Reshaping a minibinder against an MgtE domain protein

A glutamate projected from a target helix into the modelled binding site, where arginine, leucine and tyrosine side chains of a 68-residue helical minibinder gathered around it. The target was a magnesium transporter MgtE intracellular domain-containing protein from Cyanophyceae. All structures and shifts in binding described here were computed, and none was checked by experiment.

Target sequence: MSPYEENILTFVYILQTQPELLTAQDRTDVLELLATLPDDVEEISNAIALWYETRPQILDAILNMPIEDLDSLRAAGGRSTPITGAESKEMIENSVTQSRDSKKSDSSSSSTKKE

Starting binder: SEEEKEEIMRELDRYLAEYAEAVRRYGAGSEEAERIYEEIRELLRLLLVFFFDREAYKEFYDRLRALQ

Backbone model:
């Protein structure tokens, strides 16, 4: 796995597991950033690293992510096949807009069947 | 490449020494110190962007922060 793929997958993992680290503006910024980039894994990886390096809370989460969590993410992908630039963008976009809901039940807005 | 990463790390060592001297001579807010700080940040970014070497990044970043 290239360092570019590793960085993208690490960022996706943080988006999915610690969405609270990004503000609403951060999410908008990421989506706007992706819209400016070619479908190229290296360019996408470089841009997101530059983006999060200036944000200490996100950078700290990236730097301290256990290697075993990253191994779990790779295994969940099912194959060590290279991701494309288009797939990279989709993974990040989906994680910014959707993965929060799948990772965490929205308990303040969820209807409970046992009421 | 591993050789390129080692070169970056050697440059970081050298620039961190220069930064410490600039802070001592001119102060942390001086133009000289800030110029060297920017060089260090650029090299740190390479470790993260091209190598995704989080441990090396942390080591040098912590050293940089200790000098401020």
């Amino acid at each position: 796995m290239s360092p570019y793929e590793e960085n993208i997958l690490t960022f996706v993992y943080i988006l999915q597991t610690q969405p609270e680290l990004l503000t609403a503006q951060d999410r908008t910024d990421v989506l706007e950033l992706l819209a400016t980039l070619p479908d190229d894994v290296e360019e996408i990886s470089n841009a997101i690293a530059l983006w999060y390096e200036t944000r200490p809370q996100i950078l700290d989460a990236i730097l301290n992510m256990p290697i075993e969590d990253l191994d779990s993410l790779r295994a969940a992908g099912g194959r060590s096949t290279p991701i494309t630039g288009a797939e990279s963008k989709e993974m990040i976009e989906n994680s910014v807009t959707q993965s929060r809901d799948s990772k965490k039940s929205d308990s303040s807005s969820s209807s409970t069947k046992k009421e | 490449s591993e050789e390129e990463k080692e070169e970056i790390m050697r440059e970081l060592d050298r620039y961190l020494a220069e930064y410490a001297e600039a802070v001592r001579r001119y102060g942390a807010g001086s133009e000289e110190a800030e110029r060297i700080y920017e060089e260090i940040r650029e090299l740190l970014r390479l470790l993260l962007v091209f190598f995704f070497d989080r441990e090396a990044y942390k080591e040098f970043y912590d050293r940089l922060r200790a000098l401020q």

That glutamate was target E53. The binder's second helix lay against it and reached target Y4, N46, L50 and Y52. Binder F52, in the following loop, met target E6, N7, T10 and I62, while the third helix faced the stretch around target L63. Every replacement below was made in the binder, and each variant was compared with the best design up to that point, called the working design.

R45V with K58V was predicted to be severely damaging. In the second helix, R45 had rested against target L50 and E53, while K58 in the third only grazed target L63 and N64. No reliable binding arrangement emerged. Valine's short reach and poor fit to helices may have mattered at either position.

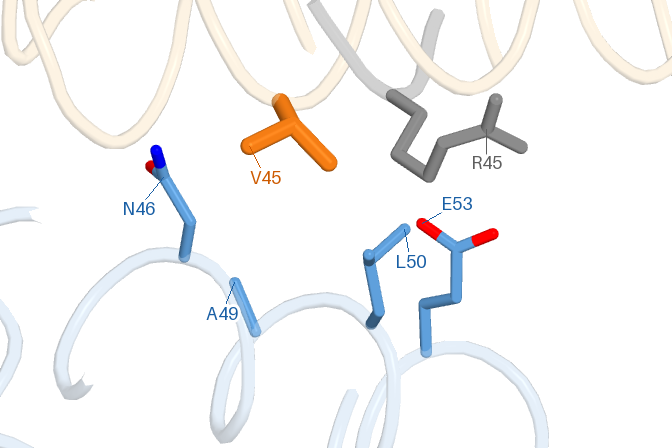
R45V is shown with target N46, A49, L50 and E53, with the old side chain gray, the new one orange and target residues blue. In every panel, a dashed line is a polar contact in that particular model; the text counts only contacts that most of the models share.

Pairing L48V with F51M sent computed binding sharply down. Both sat in the second helix, where L48 had leaned on target Y52 and E53 and F51 had skimmed target P3. The variant could not be placed with confidence. Shortening the leucine may have left a gap, although its effect was not isolated.

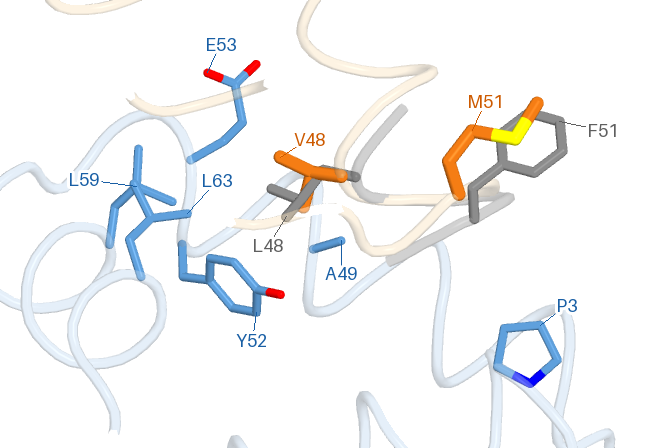
L48V and F51M are shown with target P3, A49, Y52, E53, L59 and L63.

Y57N alone was predicted to destabilize the complex greatly. This third-helix tyrosine had hydrogen-bonded to target E53 and laid its ring against target L59 and L63. The new complex was too uncertain to inspect, but a small polar asparagine probably could not cover those leucines.

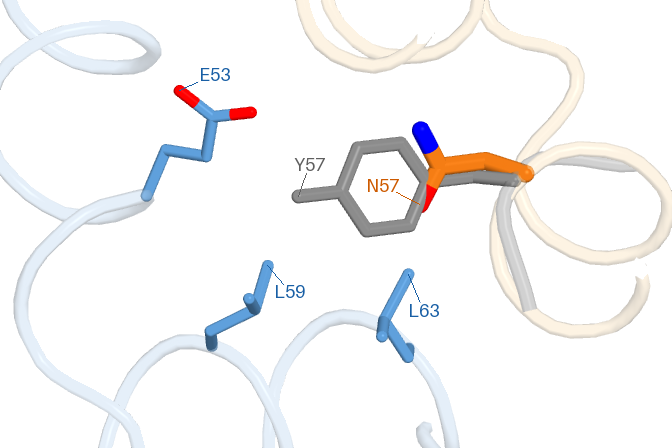
Y57N, overlaid on the earlier design's pose, is shown with target E53, L59 and L63.

With R41N and F51R, computed binding went down. R41, in the second helix, had formed a salt bridge with target E53, whereas N41 made no lasting contact. R51 only brushed target P3, as the phenylalanine had. Binder Y57 also lost its hydrogen bond to E53, so poorer engagement of that glutamate was a plausible cause.

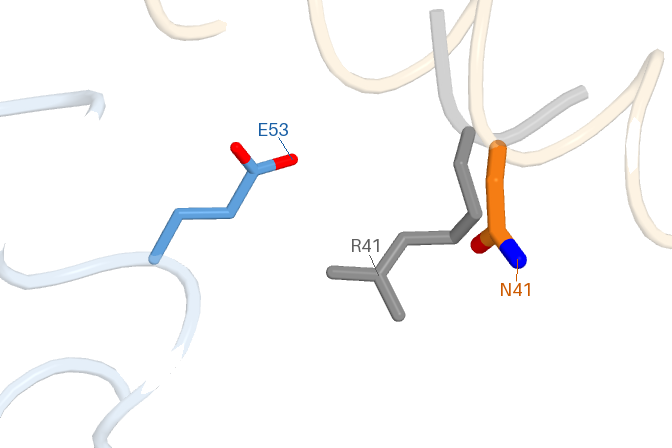
R41N is shown with target E53.

F50N with L64Y was predicted to be highly advantageous, and this variant became the working design. In the second helix, packing of F50 against target Y4 gave way to a hydrogen bond from N50. Position 64, in the third helix, had no persistent target contact before or after. Binder V49 gained contact with target S45, while binder F52 and R54 stopped packing against target I62 and Y57 lost its hydrogen bond to target E53. A tyrosine offers a polar hydroxyl as well as a ring, so an amide may have suited Y4, but an indirect contribution from L64Y remained possible.

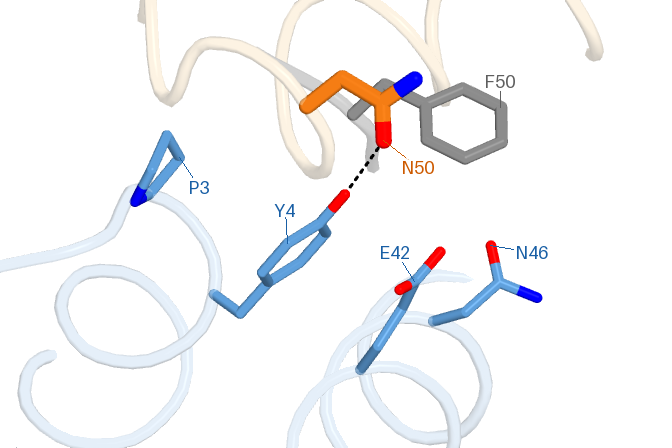
F50N is shown with target P3, Y4, E42 and N46.

N50D plus F51Y was predicted to destabilize the complex. D50 kept the hydrogen bond to target Y4, and Y51 stayed at the fringe of target P3, but binder R45 lost a salt bridge it had made with target E53 in the working design. That loss, or the added negative charge facing an acidic target, could have been responsible.

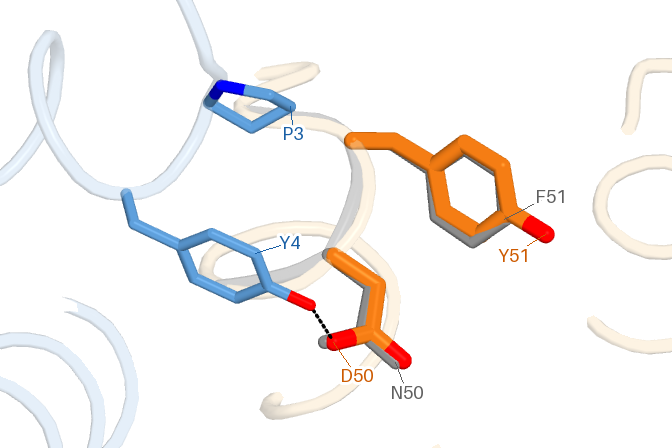
N50D and F51Y are shown with target P3 and Y4.

Computed binding fell steeply with L48M and R54Y. L48 had touched target Y52, while R54, in the third helix, had hydrogen-bonded to the backbone of target I62 and M65 and rested on L63. No dependable arrangement was found. Arginine can donate hydrogen bonds to several backbone carbonyls at once, which tyrosine was unlikely to reproduce.

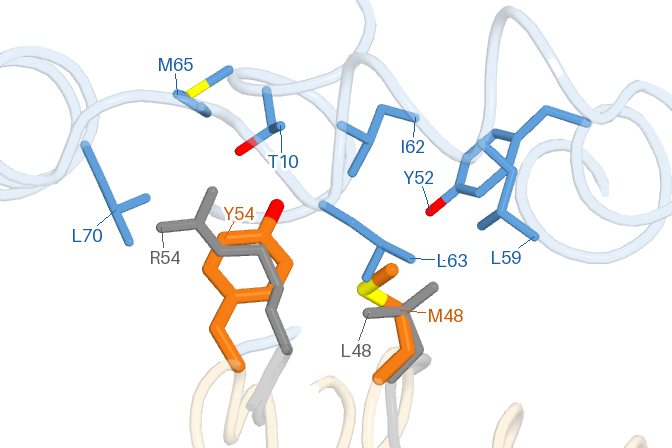
R54Y and L48M are shown with target T10, Y52, L59, I62, L63, M65 and L70.

The combination of N50T and R54V was predicted to be very damaging. It replaced both the amide bonded to target Y4 and the arginine bonded to the target backbone, and the binder's placement became uncertain. Two short, branched side chains may have failed to reach those partners, though their separate costs were unknown.

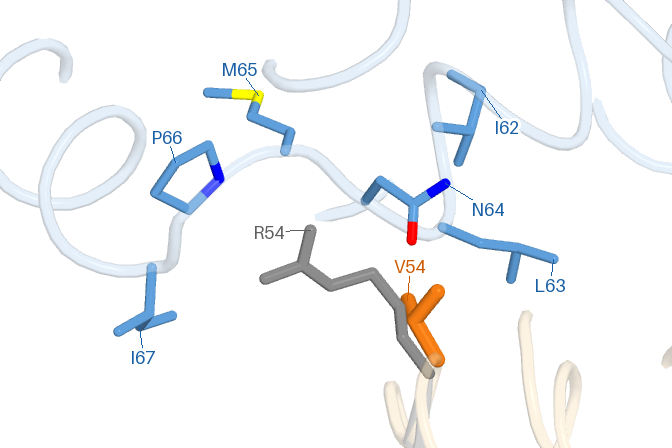
R54V, overlaid on the earlier design's pose, is shown with target residues I62 through I67.

L44M with L48M was predicted to stabilize the complex, and both joined the working design. M48 lay against target Y52 as leucine had, position 44 in the same helix still had no stable target contact, and binder K58 lost its packing against target L63. These contacts did not explain the gain. The result did suggest that R54Y had been the main liability in the earlier pairing with L48M.

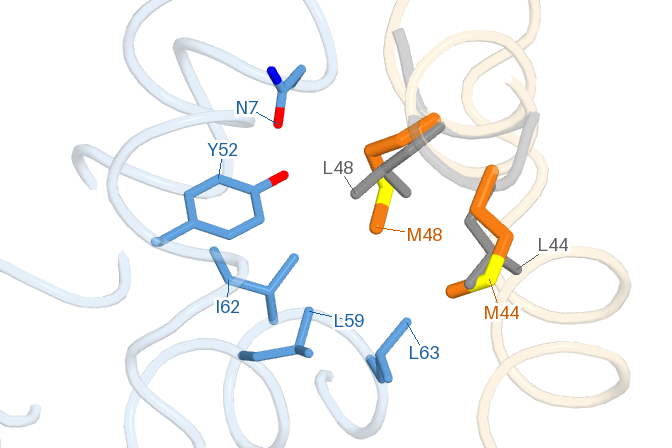
L48M and L44M are shown with target N7, Y52, L59, I62 and L63.

For N50Y with Y57L, computed binding dropped a long way. N50 had hydrogen-bonded to target Y4, and Y57 had covered target L59 and L63. The variant gave no trustworthy model of its contacts. A bulky ring at 50 may have disturbed the polar pairing, or leucine at 57, although hydrophobic, may have offered too little surface.

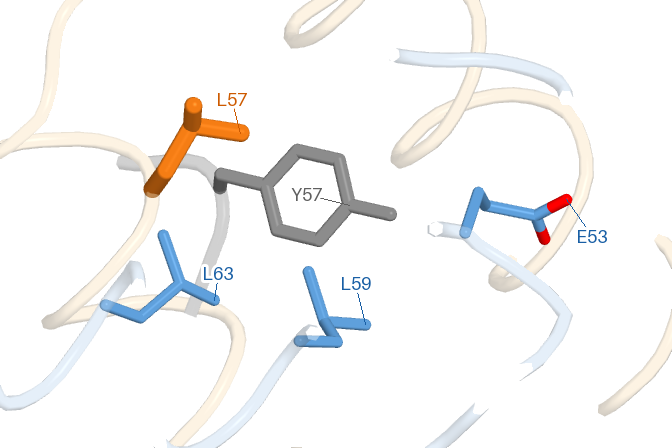
Y57L is shown with target E53, L59 and L63.

R41N by itself was predicted to be strongly damaging. It removed the arginine that bridged to target E53, and no convincing complex was obtained. This supported the idea that asparagine had contributed to the earlier decline alongside F51R, perhaps because it was too short to reach the target.

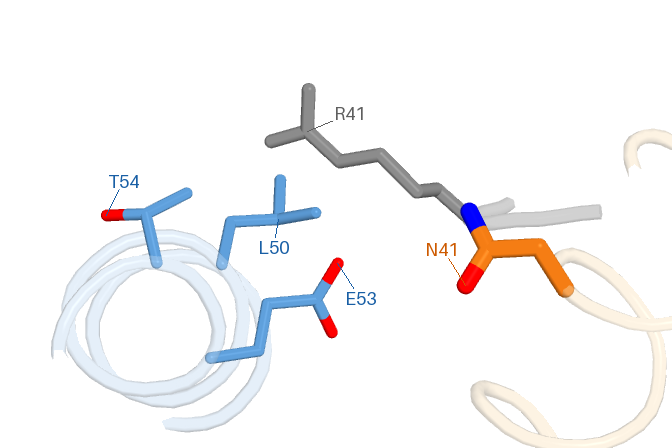
R41N is shown with target L50, E53 and T54.

R41F raised computed binding and was carried into the working design. The salt bridge to target E53 gave way to packing of the ring against the same residue. Binder R54 also gained packing against target M65, and K58 regained it against L63. Since asparagine and phenylalanine both removed the charge, their opposite outcomes suggested that this position mainly needed enough bulk to lie against the glutamate, whose side chain has a nonpolar stem.

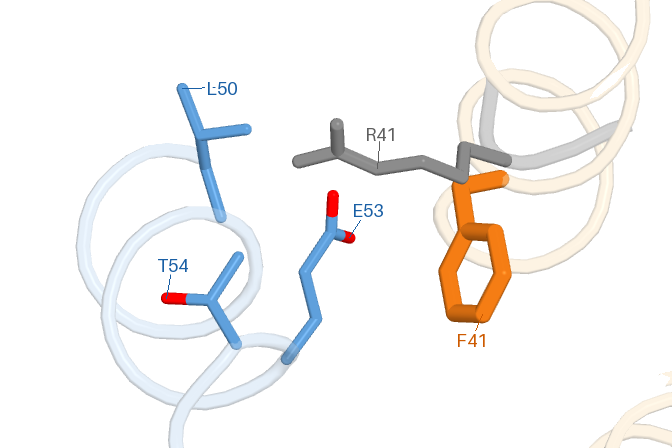
R41F is shown with target L50, E53 and T54.

F52K was predicted to destabilize the complex severely. The loop phenylalanine had nestled among target P3, E6, N7, T10 and L70, and with lysine the binder had no well-defined placement. A possible attraction to E6 apparently could not make up for a broad ring filling that space.

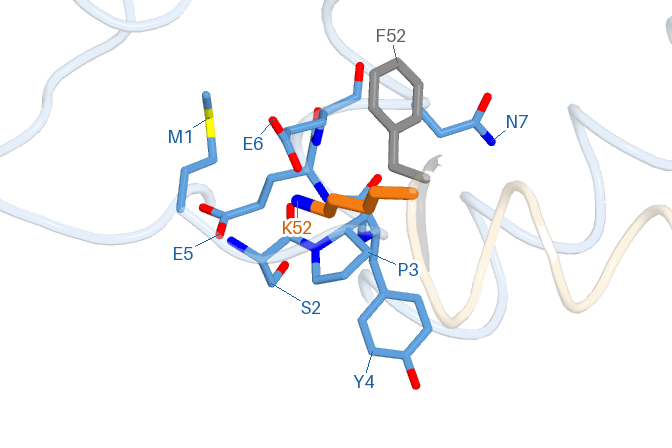
F52K, overlaid on the earlier design's pose, is shown with target residues M1 through N7.

Introducing R45P and Y61E drove computed binding far down. R45 had lain across target A49 and L50 and bridged to E53, whereas proline only packed against E53. In the third helix, Y61 had covered target L59 and L63, whereas E61 put a negative charge near target D60. Binder M48 and V49 found new contacts, but F41 left target E53 and V49 left target Y4 and S45. Helix strain from proline and repulsion between the acids were both plausible causes.

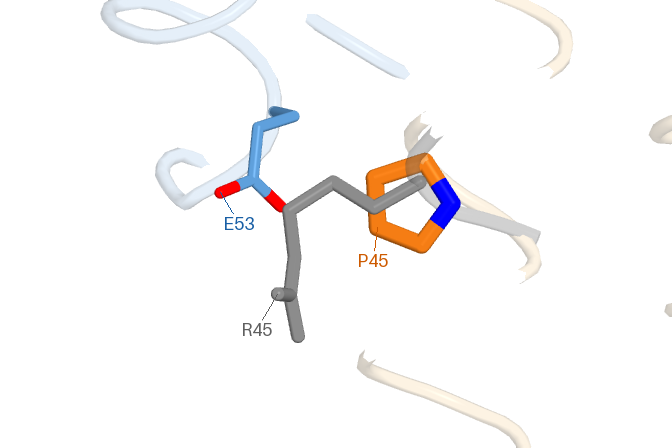
R45P is shown with target E53, with the old binder overlaid on the new pose.

R54A was predicted to be damaging. Alanine gave up the hydrogen bonds to the backbone of target I62 and M65 and scarcely reached L63. This single replacement pointed to the value of the arginine itself, although the decline was smaller than in the paired variants carrying tyrosine or valine there.

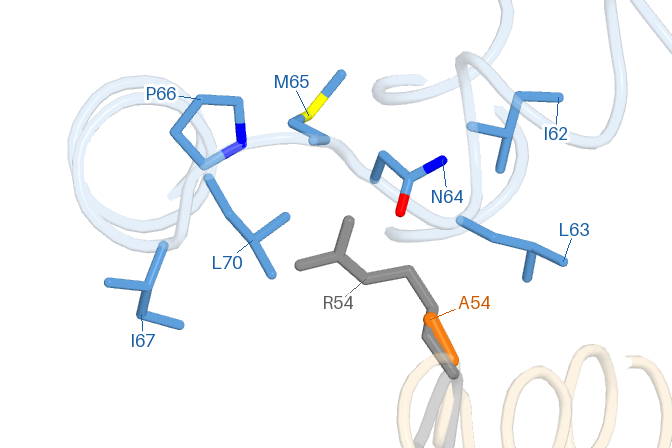
R54A is shown with target residues I62 through I67 and L70.

R45K together with R65S was predicted to destabilize the complex greatly. R45 had combined packing with its salt bridge to target E53, and binder R65, in the third helix, had bridged to target D60. The new contacts could not be assigned reliably. Lysine kept the charge but perhaps not the required geometry, and serine could not form a salt bridge, so either may have been costly.

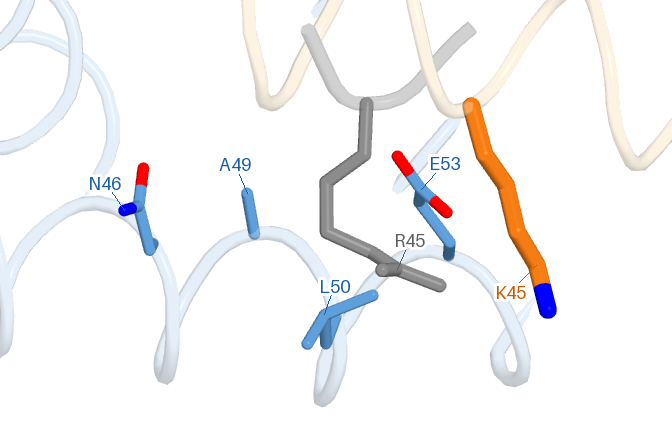
R45K is shown with target N46, A49, L50 and E53.

The best design overall carried R41F, L44M, L48M, F50N and L64Y, and its computed binding was far above that of the starting binder.

Final binder: SEEEKEEIMRELDRYLAEYAEAVRRYGAGSEEAERIYEEIFELMRLLMVNFFDREAYKEFYDRYRALQ

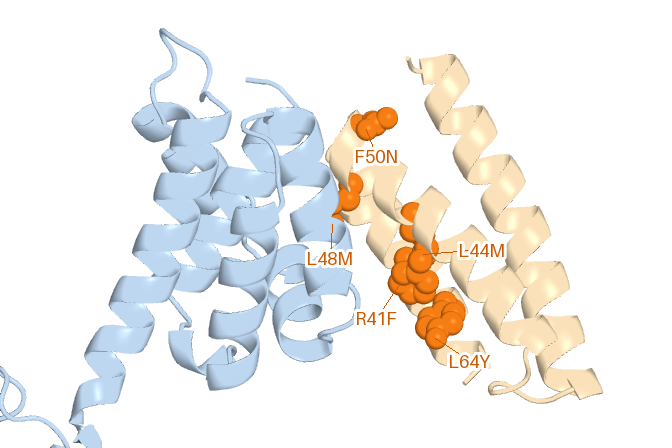
The final complex is shown with the target pale blue, the binder pale orange and the side chains that differ from the start as orange spheres.

Around target E53, the predictions favored a large side chain at binder position 41, with phenylalanine ahead of arginine, and keeping arginine at 45 for both packing and charge pairing. Near the target's first helix, they favored phenylalanine at binder 52, supported by packing from V49 and a neutral hydrogen-bonding asparagine at 50. That asparagine was only introduced alongside L64Y, just as the methionines at 44 and 48 were only favored as a pair.

Along the binder's third helix, the favored design held tyrosines at 57 and 61 over target L59 and L63, arginine at 54 against the target backbone, and arginine at 65 beside target D60. The predictions argued against small side chains at binder 41, 54 and 57 and against lysine at 52. Less directly, the paired replacements argued against proline in the second helix and against added negative charge facing this acidic surface.